Target, an XRE-family helix-turn-helix transcriptional regulator from Selenomonas (possibly a single domain of it): MVNNIIGNFFMRRLPALRRERELTRKEIAKGVGVTLGKYDKWEAGKVLPKSEDIARLARFYELSVDAFLGLTAEESEAIHQRLLEDAEKLPPQARKLVLEAMQSESHH

Starting binder, a nanobody, numbered sequentially like the target rather than by an antibody scheme: QLQLVESGGGLVQAGGSMRLSCAASRNSRLNYGGWHRQAPGKQRELVAKILSDFTGYADSVKGRFTISRDNTKNTVYLQMNSLKVEDTAVYYCAASTGISFGIYWGQGTQVTVSS

Here is the predicted structure of the unmutated complex.
Amino acid sequence: MVNNIIGNFFMRRLPALRRERELTRKEIAKGVGVTLGKYDKWEAGKVLPKSEDIARLARFYELSVDAFLGLTAEESEAIHQRLLEDAEKLPPQARKLVLEAMQSESHH
Amino acid sequence: QLQLVESGGGLVQAGGSMRLSCAASRNSRLNYGGWHRQAPGKQRELVAKILSDFTGYADSVKGRFTISRDNTKNTVYLQMNSLKVEDTAVYYCAASTGISFGIYWGQGTQVTVSS
């Protein structure tokens, strides 16, 4: 269940970010610090990026967490809701990183 | 609304150098930066890109062009050396900020390389 919802999101979001910036999959994998094979599985929705990898992706793209997670207001809110619900199955440290990656700096 | 302003284009002799600049109309931090060009009768092509510490170049400009970013001035630069007549084109800046998904585009600046 978690992989289906979150995997579908990354299958749409990661290629969109890549194509818009004219990056190759190999370039992104190198910049994030993962193998090309691992990155390709993320784009295909076969493997969920770990919380650390989500943070590295947002940092690589120099996007806020909200912008990385794909924010037109209504679509992003629905996706955020589902990602939060499915993140409950993750270990606590990974869950915390996912939650932080999905939230802007609203604590200010 | 955020606008990107290119500057630095013009006429230059082959073998010469030129530096293009791309700055936001407001004091907005730019992160992704890219330069594209379109020669008459040709499709627009990526020339150079910068994101974080990563840079990438088209094969046709590798070793001659350098993209850079100055975060204190919110400006992306393209240094063009050893210019050739085939580099003649309209050059477009593309950039993003850290708070929106999309890419902003400038209106373009003409670079003409004469022999």

The site lay mainly on two stretches of target helix and loop, R13 to E27 and R59 to A67. It mixed charged side chains (E20, R21, E22, E27, E62) with hydrophobic ones (L23, F60, Y61, L63). All structures and binding changes described here were computed, and none was measured in the lab. Each round mutated the working design, meaning the best binder up to that point.

Round 1 tried K49S in CDR2. Binder K49 had formed a salt bridge with target E27, hydrogen-bonded to the backbone of E22 and rested against L23. Predicted affinity diminished relative to the working design, and K49 stayed. The variant could not be placed on the target with confidence. Serine was probably too short to span these contacts, and it offered no charge to pair with the glutamate.

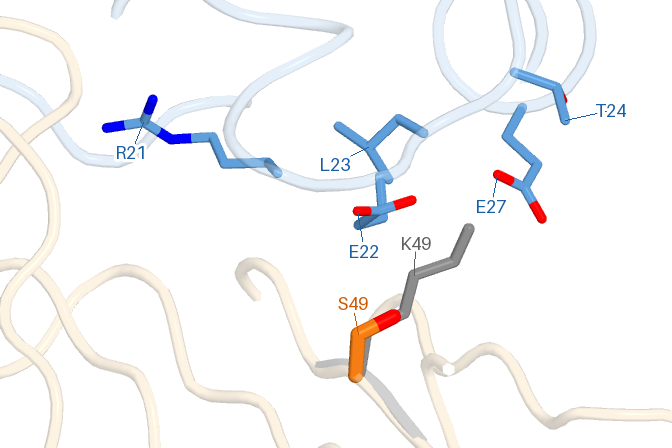
K49S laid onto the earlier design's pose, with the old side chain gray, the new one orange, and target R21, E22, L23 and E27 blue. Each close-up shows one of several predicted models, with close polar atoms joined by dashes; the text follows the consensus of the predictions, so the two can differ.

Round 2 combined G98R and F101P in CDR3. Binder G98 had only grazed target E62 to S64 and A67, while F101 had lain against R13, A16 and L17, its backbone hydrogen-bonded to R21. The pair probably improved binding, by the prediction, and entered the working design. R98 contacted target L63, S64 and E105, made a backbone-to-backbone hydrogen bond with S64 and bonded to the backbone of Q103. P101 kept the bond to target R21 and now met L63 and A67, and binder S96 gained its own bond to R21. Replacing a flexible glycine and adding a proline may have steadied the loop, though this round did not separate the two mutations.

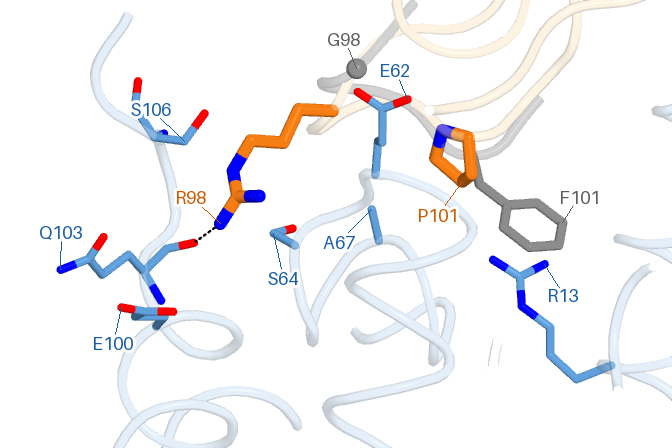
G98R and F101P, with target R13, E62, S64, A67 and Q103.

Round 3 introduced R29K, S52D and I103M. Binder R29 had brushed target E62, S52 had leaned on E62 and bonded to it through its own backbone, and I103 had covered target E20 and R21. With these mutations, the modelled association seemed to deteriorate, and none was kept. No reliable pose emerged. An aspartate beside target E62 could have caused charge repulsion, but the other two mutations may also have contributed.

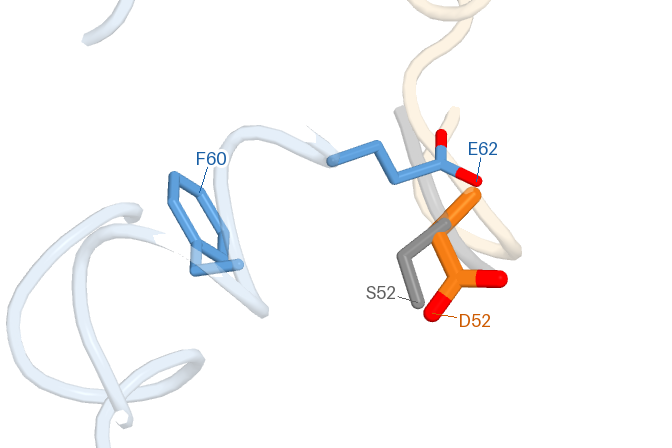
S52D, with target F60 and E62.

Round 4 tested I99S in CDR3, where the isoleucine had made only glancing contact with target S64 and A67. Predicted affinity was retained at about the same level, and the working design kept I99. The serine skimmed the same residues, and binder R98 picked up a hydrogen bond to the backbone of target E100. The isoleucine apparently buried too little surface to be missed.

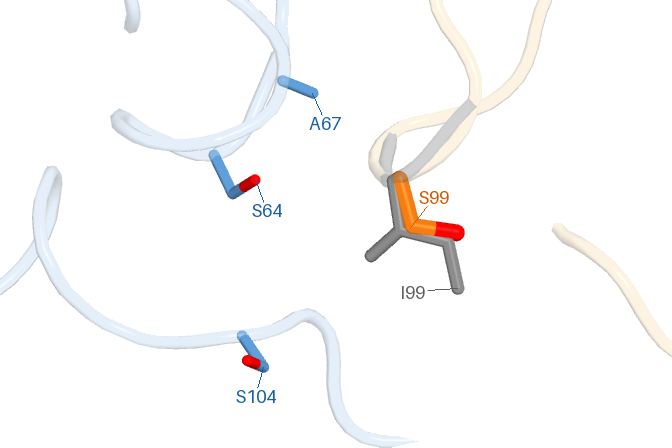
I99S, with target S64, A67 and S104.

Round 5 made Y32D in CDR1. The tyrosine had lain against target R21 and hydrogen-bonded to its backbone. Y32D was predicted to impair binding severely and was dropped. The binder no longer had a well-defined position on the target. Although aspartate can pair with arginine, it probably lacked both the reach for that backbone bond and the ring's broad packing surface, and it brought negative charge near target E22 and E62.

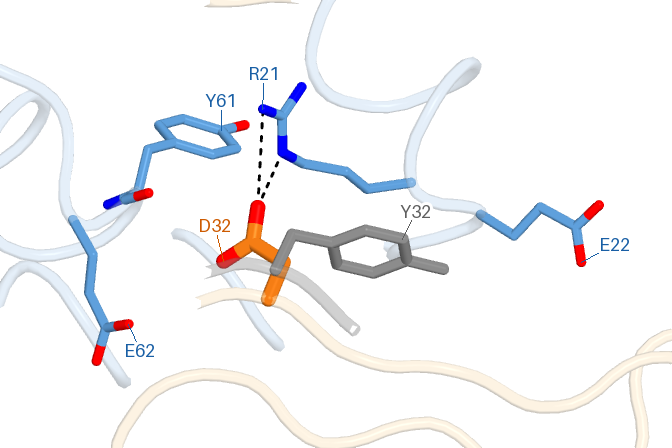
Y32D, with target R21, E22, Y61 and E62.

Round 6 tried F54V in CDR2, where the ring had sat against target L23 and E27. With F54V, the computed association seemed to improve, and the valine was carried forward. V54 touched target E27 and F60. Nearby, binder S52 traded its packing against target E62 for new hydrogen bonds to E62 and the backbone of F60. The smaller side chain may have let CDR2 settle into a better position for those bonds.

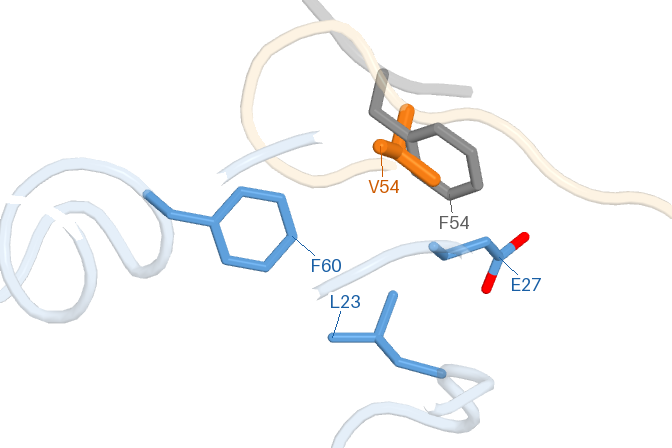
F54V, with target L23, E27 and F60.

Round 7 altered CDR3 with S96R, R98Y and P101I. Binder S96 had hydrogen-bonded to target R21. R98 had contacted target L63 and S64 and bonded to the backbones of S64 and S104, while P101 had met L63 and A67 and made a backbone bond to R21. Predicted affinity fell far below that of the working design, which stood unchanged. There was no trustworthy pose to interpret. An arginine facing target R21 could have been repelled, and the loop could have lost its shape, but no single mutation could be blamed.

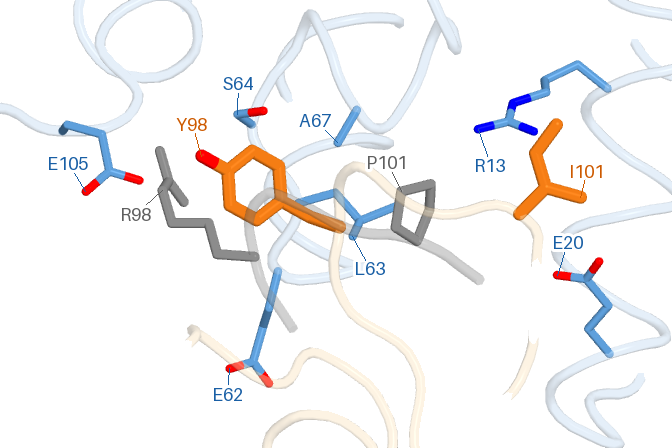
R98Y and P101I laid onto the earlier design's pose, with target R13, L63, S64 and A67.

Round 8 paired Y32D with I99R. In the working design, Y32 had rested on target R21, and I99 had lightly touched S64 and A67. The pair probably impaired binding greatly, going by the prediction, and was discarded. The arrangement of the complex was uncertain. The result resembled that of Y32D alone, so losing the tyrosine was a sufficient explanation, and I99R evidently did not compensate.

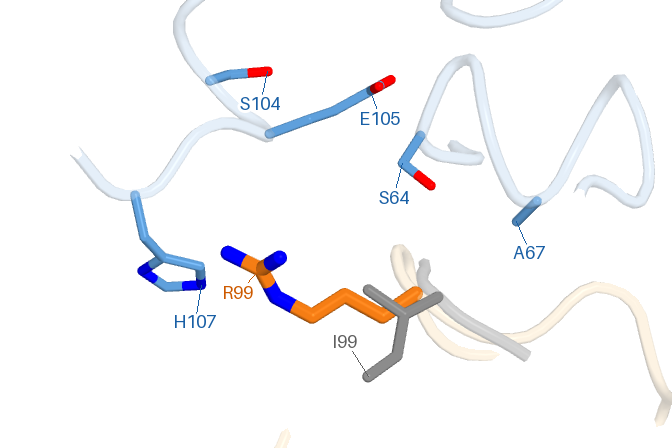
I99R, with target S64, A67, S104 and E105.

Round 9 returned to I99S, now alongside V54, with the isoleucine still at the fringe of target S64 and A67. With I99S, the modelled association seemed to hold, and the working design stayed as it was. S99 kept only a faint contact with target A67, again suggesting that this side chain contributed little.

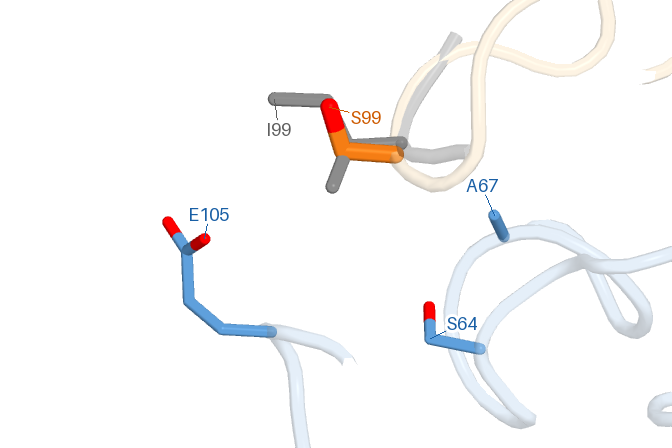
I99S, with target S64, A67 and E105.

Round 10 combined S52I, S96T and S100R. Binder S52 had hydrogen-bonded to target E62 and the backbone of F60, S96 had bonded to R21, and S100 had grazed A67. Predicted affinity diminished sharply, and the set was rejected. I52 pressed against target F60 and E62 but kept only its backbone bond to E62. T96 scarcely reached target R21, and R100 only skimmed L63 and A67. Binder V54 gained contact with target L23, while P101 lost L63. Losing the hydroxyl at position 52 was a plausible cause, although it was not tested alone.

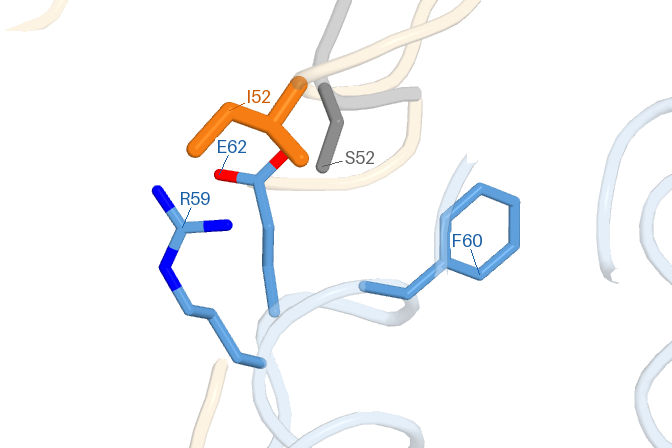
S52I, with target R59, F60 and E62.

Round 11 tested G102D, at a CDR3 glycine with no consistent target contact. G102D probably made no real difference to predicted binding and was not adopted in this round. The aspartate found no steady partner either, while binder P101 exchanged its contact with target L63 for one with R13. The position probably lay far enough from the target to tolerate a charge.

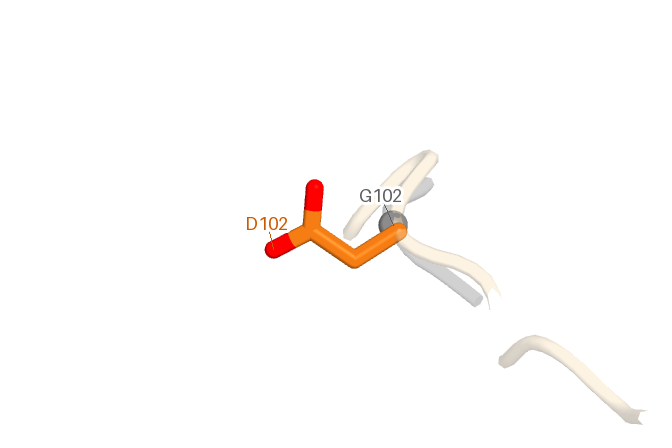
G102D, with no target residue close enough to be drawn.

Round 12 paired S96Q with I103R. Binder S96 had hydrogen-bonded to target R21, and I103 had lain across E20 and R21. With this pair, the computed association seemed to deteriorate badly, and neither was kept. Yet Q96 bonded to target E20 and R21, and R103 bonded to the backbone of E20 and formed a salt bridge with E22. Elsewhere, binder K49 lost its packing against target L23, and S52 lost the bonds to F60 and E62 gained in round 6. The longer side chains may have won their polar contacts at the cost of unseating CDR2.

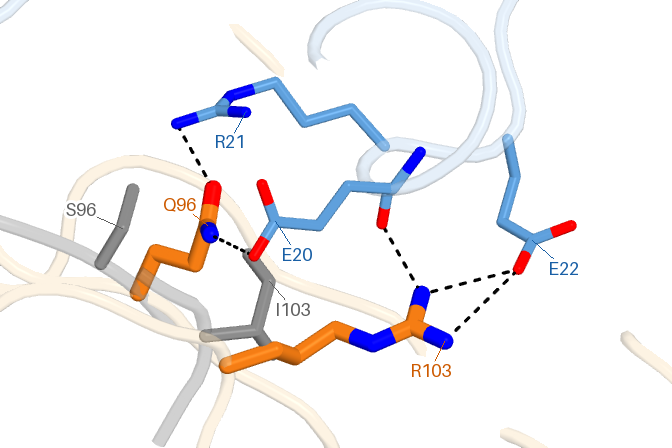
S96Q and I103R, with target E20, R21 and E22.

Round 13 made R98L. The arginine had lain along target L63 and S64, pairing backbones with S64 and bonding to the backbone of S104. Expected affinity diminished against the working design, so R98 stayed. L98 retained only the contact with target L63. Hydrophobic packing apparently could not replace the hydrogen bonds, and the loss of the backbone pairing suggested that the arginine had also helped position the loop.

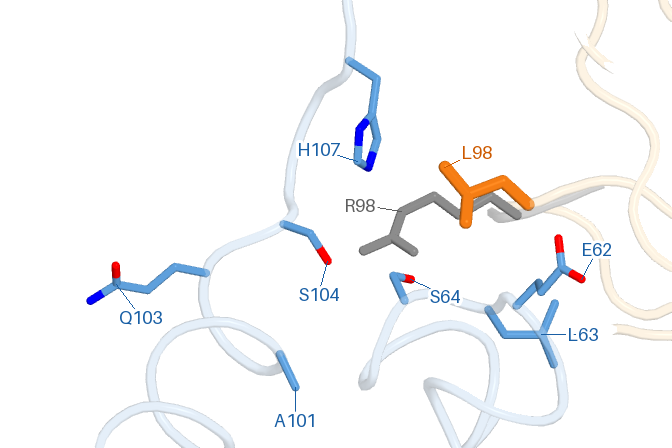
R98L, with target L63, S64, Q103 and S104.

Round 14 combined L51W and R98Y. Binder L51, in CDR2, had nestled against target F60, Y61 and E62, and R98 had engaged L63, S64 and S104. The pair was predicted to impair binding heavily and was set aside. No dependable pose was found. Tryptophan may have been too bulky for the leucine's place, and tyrosine may have lost the arginine's bonds, but neither mutation was tried alone.

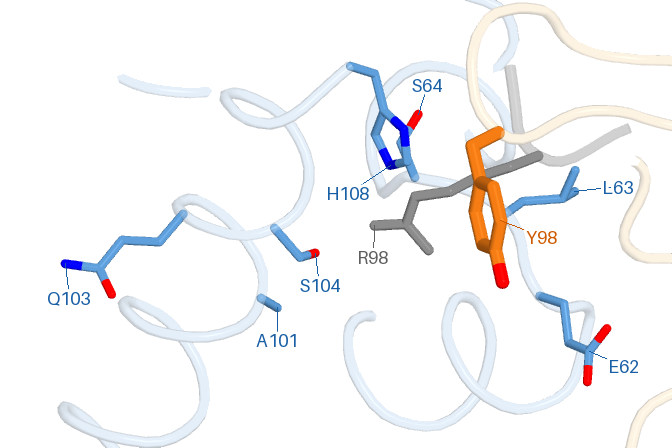
R98Y, with target E62, L63, S64 and S104.

Round 15 tried P101A. The proline had touched target L63 and A67 and made a backbone hydrogen bond to R21. With P101A, the modelled association seemed to hold, and the working design kept P101. A101 preserved the bond to target R21 and the contact with L63. The proline ring therefore appeared dispensable, with a small residue and its backbone bond probably enough.

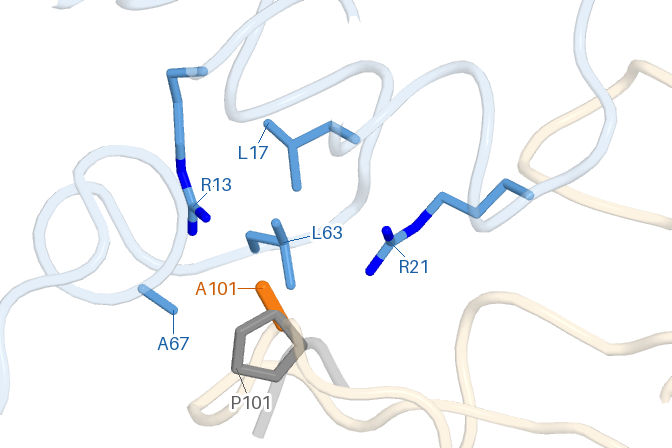
P101A, with target R13, L17, R21, L63 and A67.

Round 16 brought together N31G, G102D and I103V. Binder N31 had contacted target E62 and bonded to its backbone, G102 had lacked a steady partner, and I103 had rested on E20 and R21. Predicted affinity improved over the working design, and all three were kept. V103 preserved the packing and added a backbone hydrogen bond to target E20, while G31 only brushed E62, and D102 grazed E20 and R21. Binder S52 gained packing against target F60 but lost one bond to E62, S96 lost its bond to R21, and P101 shifted from L63 to R13. The smaller valine may have let the CDR3 backbone approach more closely. G102D alone had been neutral, but these mixed gains and losses did not establish which mutation helped.

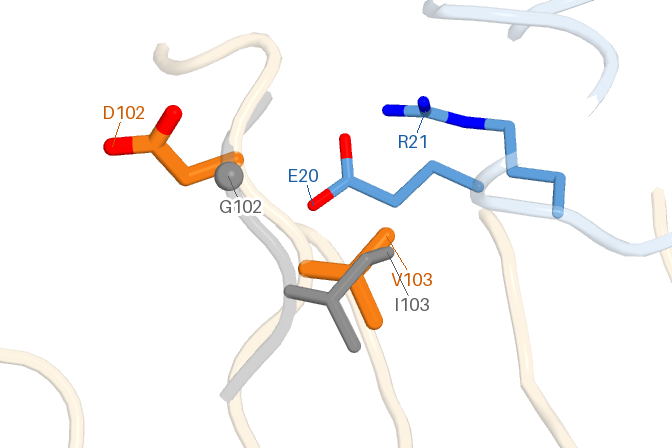
I103V and G102D, with target E20 and R21.

The best design overall carried N31G, F54V, G98R, F101P, G102D and I103V. It was predicted to bind far better than the starting nanobody, with moderate confidence in its modelled interface.

Its sequence: QLQLVESGGGLVQAGGSMRLSCAASRNSRLGYGGWHRQAPGKQRELVAKILSDVTGYADSVKGRFTISRDNTKNTVYLQMNSLKVEDTAVYYCAASTRISPDVYWGQGTQVTVSS

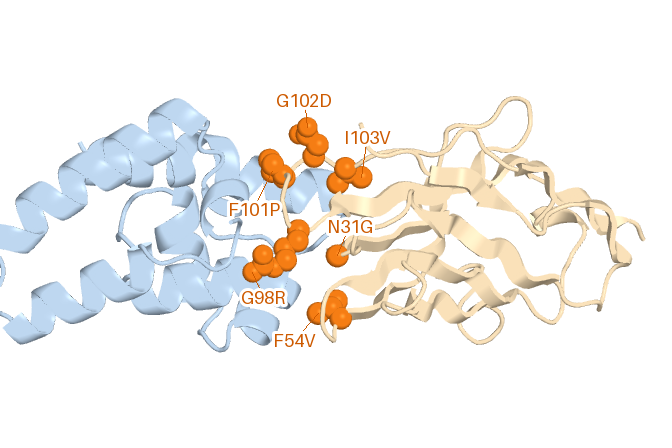
The whole final complex, with the target pale blue, the binder pale orange and the side chains that differ from the start as orange spheres.

Taken together, the predictions favored a binder that held both stretches of the site. On the first, they favored an aromatic Y32 against target R21, a long, positive K49 reaching E27, and a compact hydrophobic residue at binder position 103 over E20 and R21. On the second, they favored an aliphatic L51 against target F60 to E62, a small, hydrogen-bonding S52, valine over phenylalanine at 54, and arginine over leucine at 98 beside L63 and S64. Proline or alanine served at 101, whose backbone bonded to target R21. Framework H36 and L46 against target E22, and R69 paired with E62, were present at both start and finish but were never varied.

Binder positions 99 and 102 tolerated serine and aspartate, respectively. The predictions disfavored serine at 49 and, especially, aspartate at 32. Less certainly, because the mutations came in groups, they also disfavored extra bulk at 51 or 96, acidic or hydrophobic replacements at 52, and long side chains at 103, even when the variant made a new salt bridge.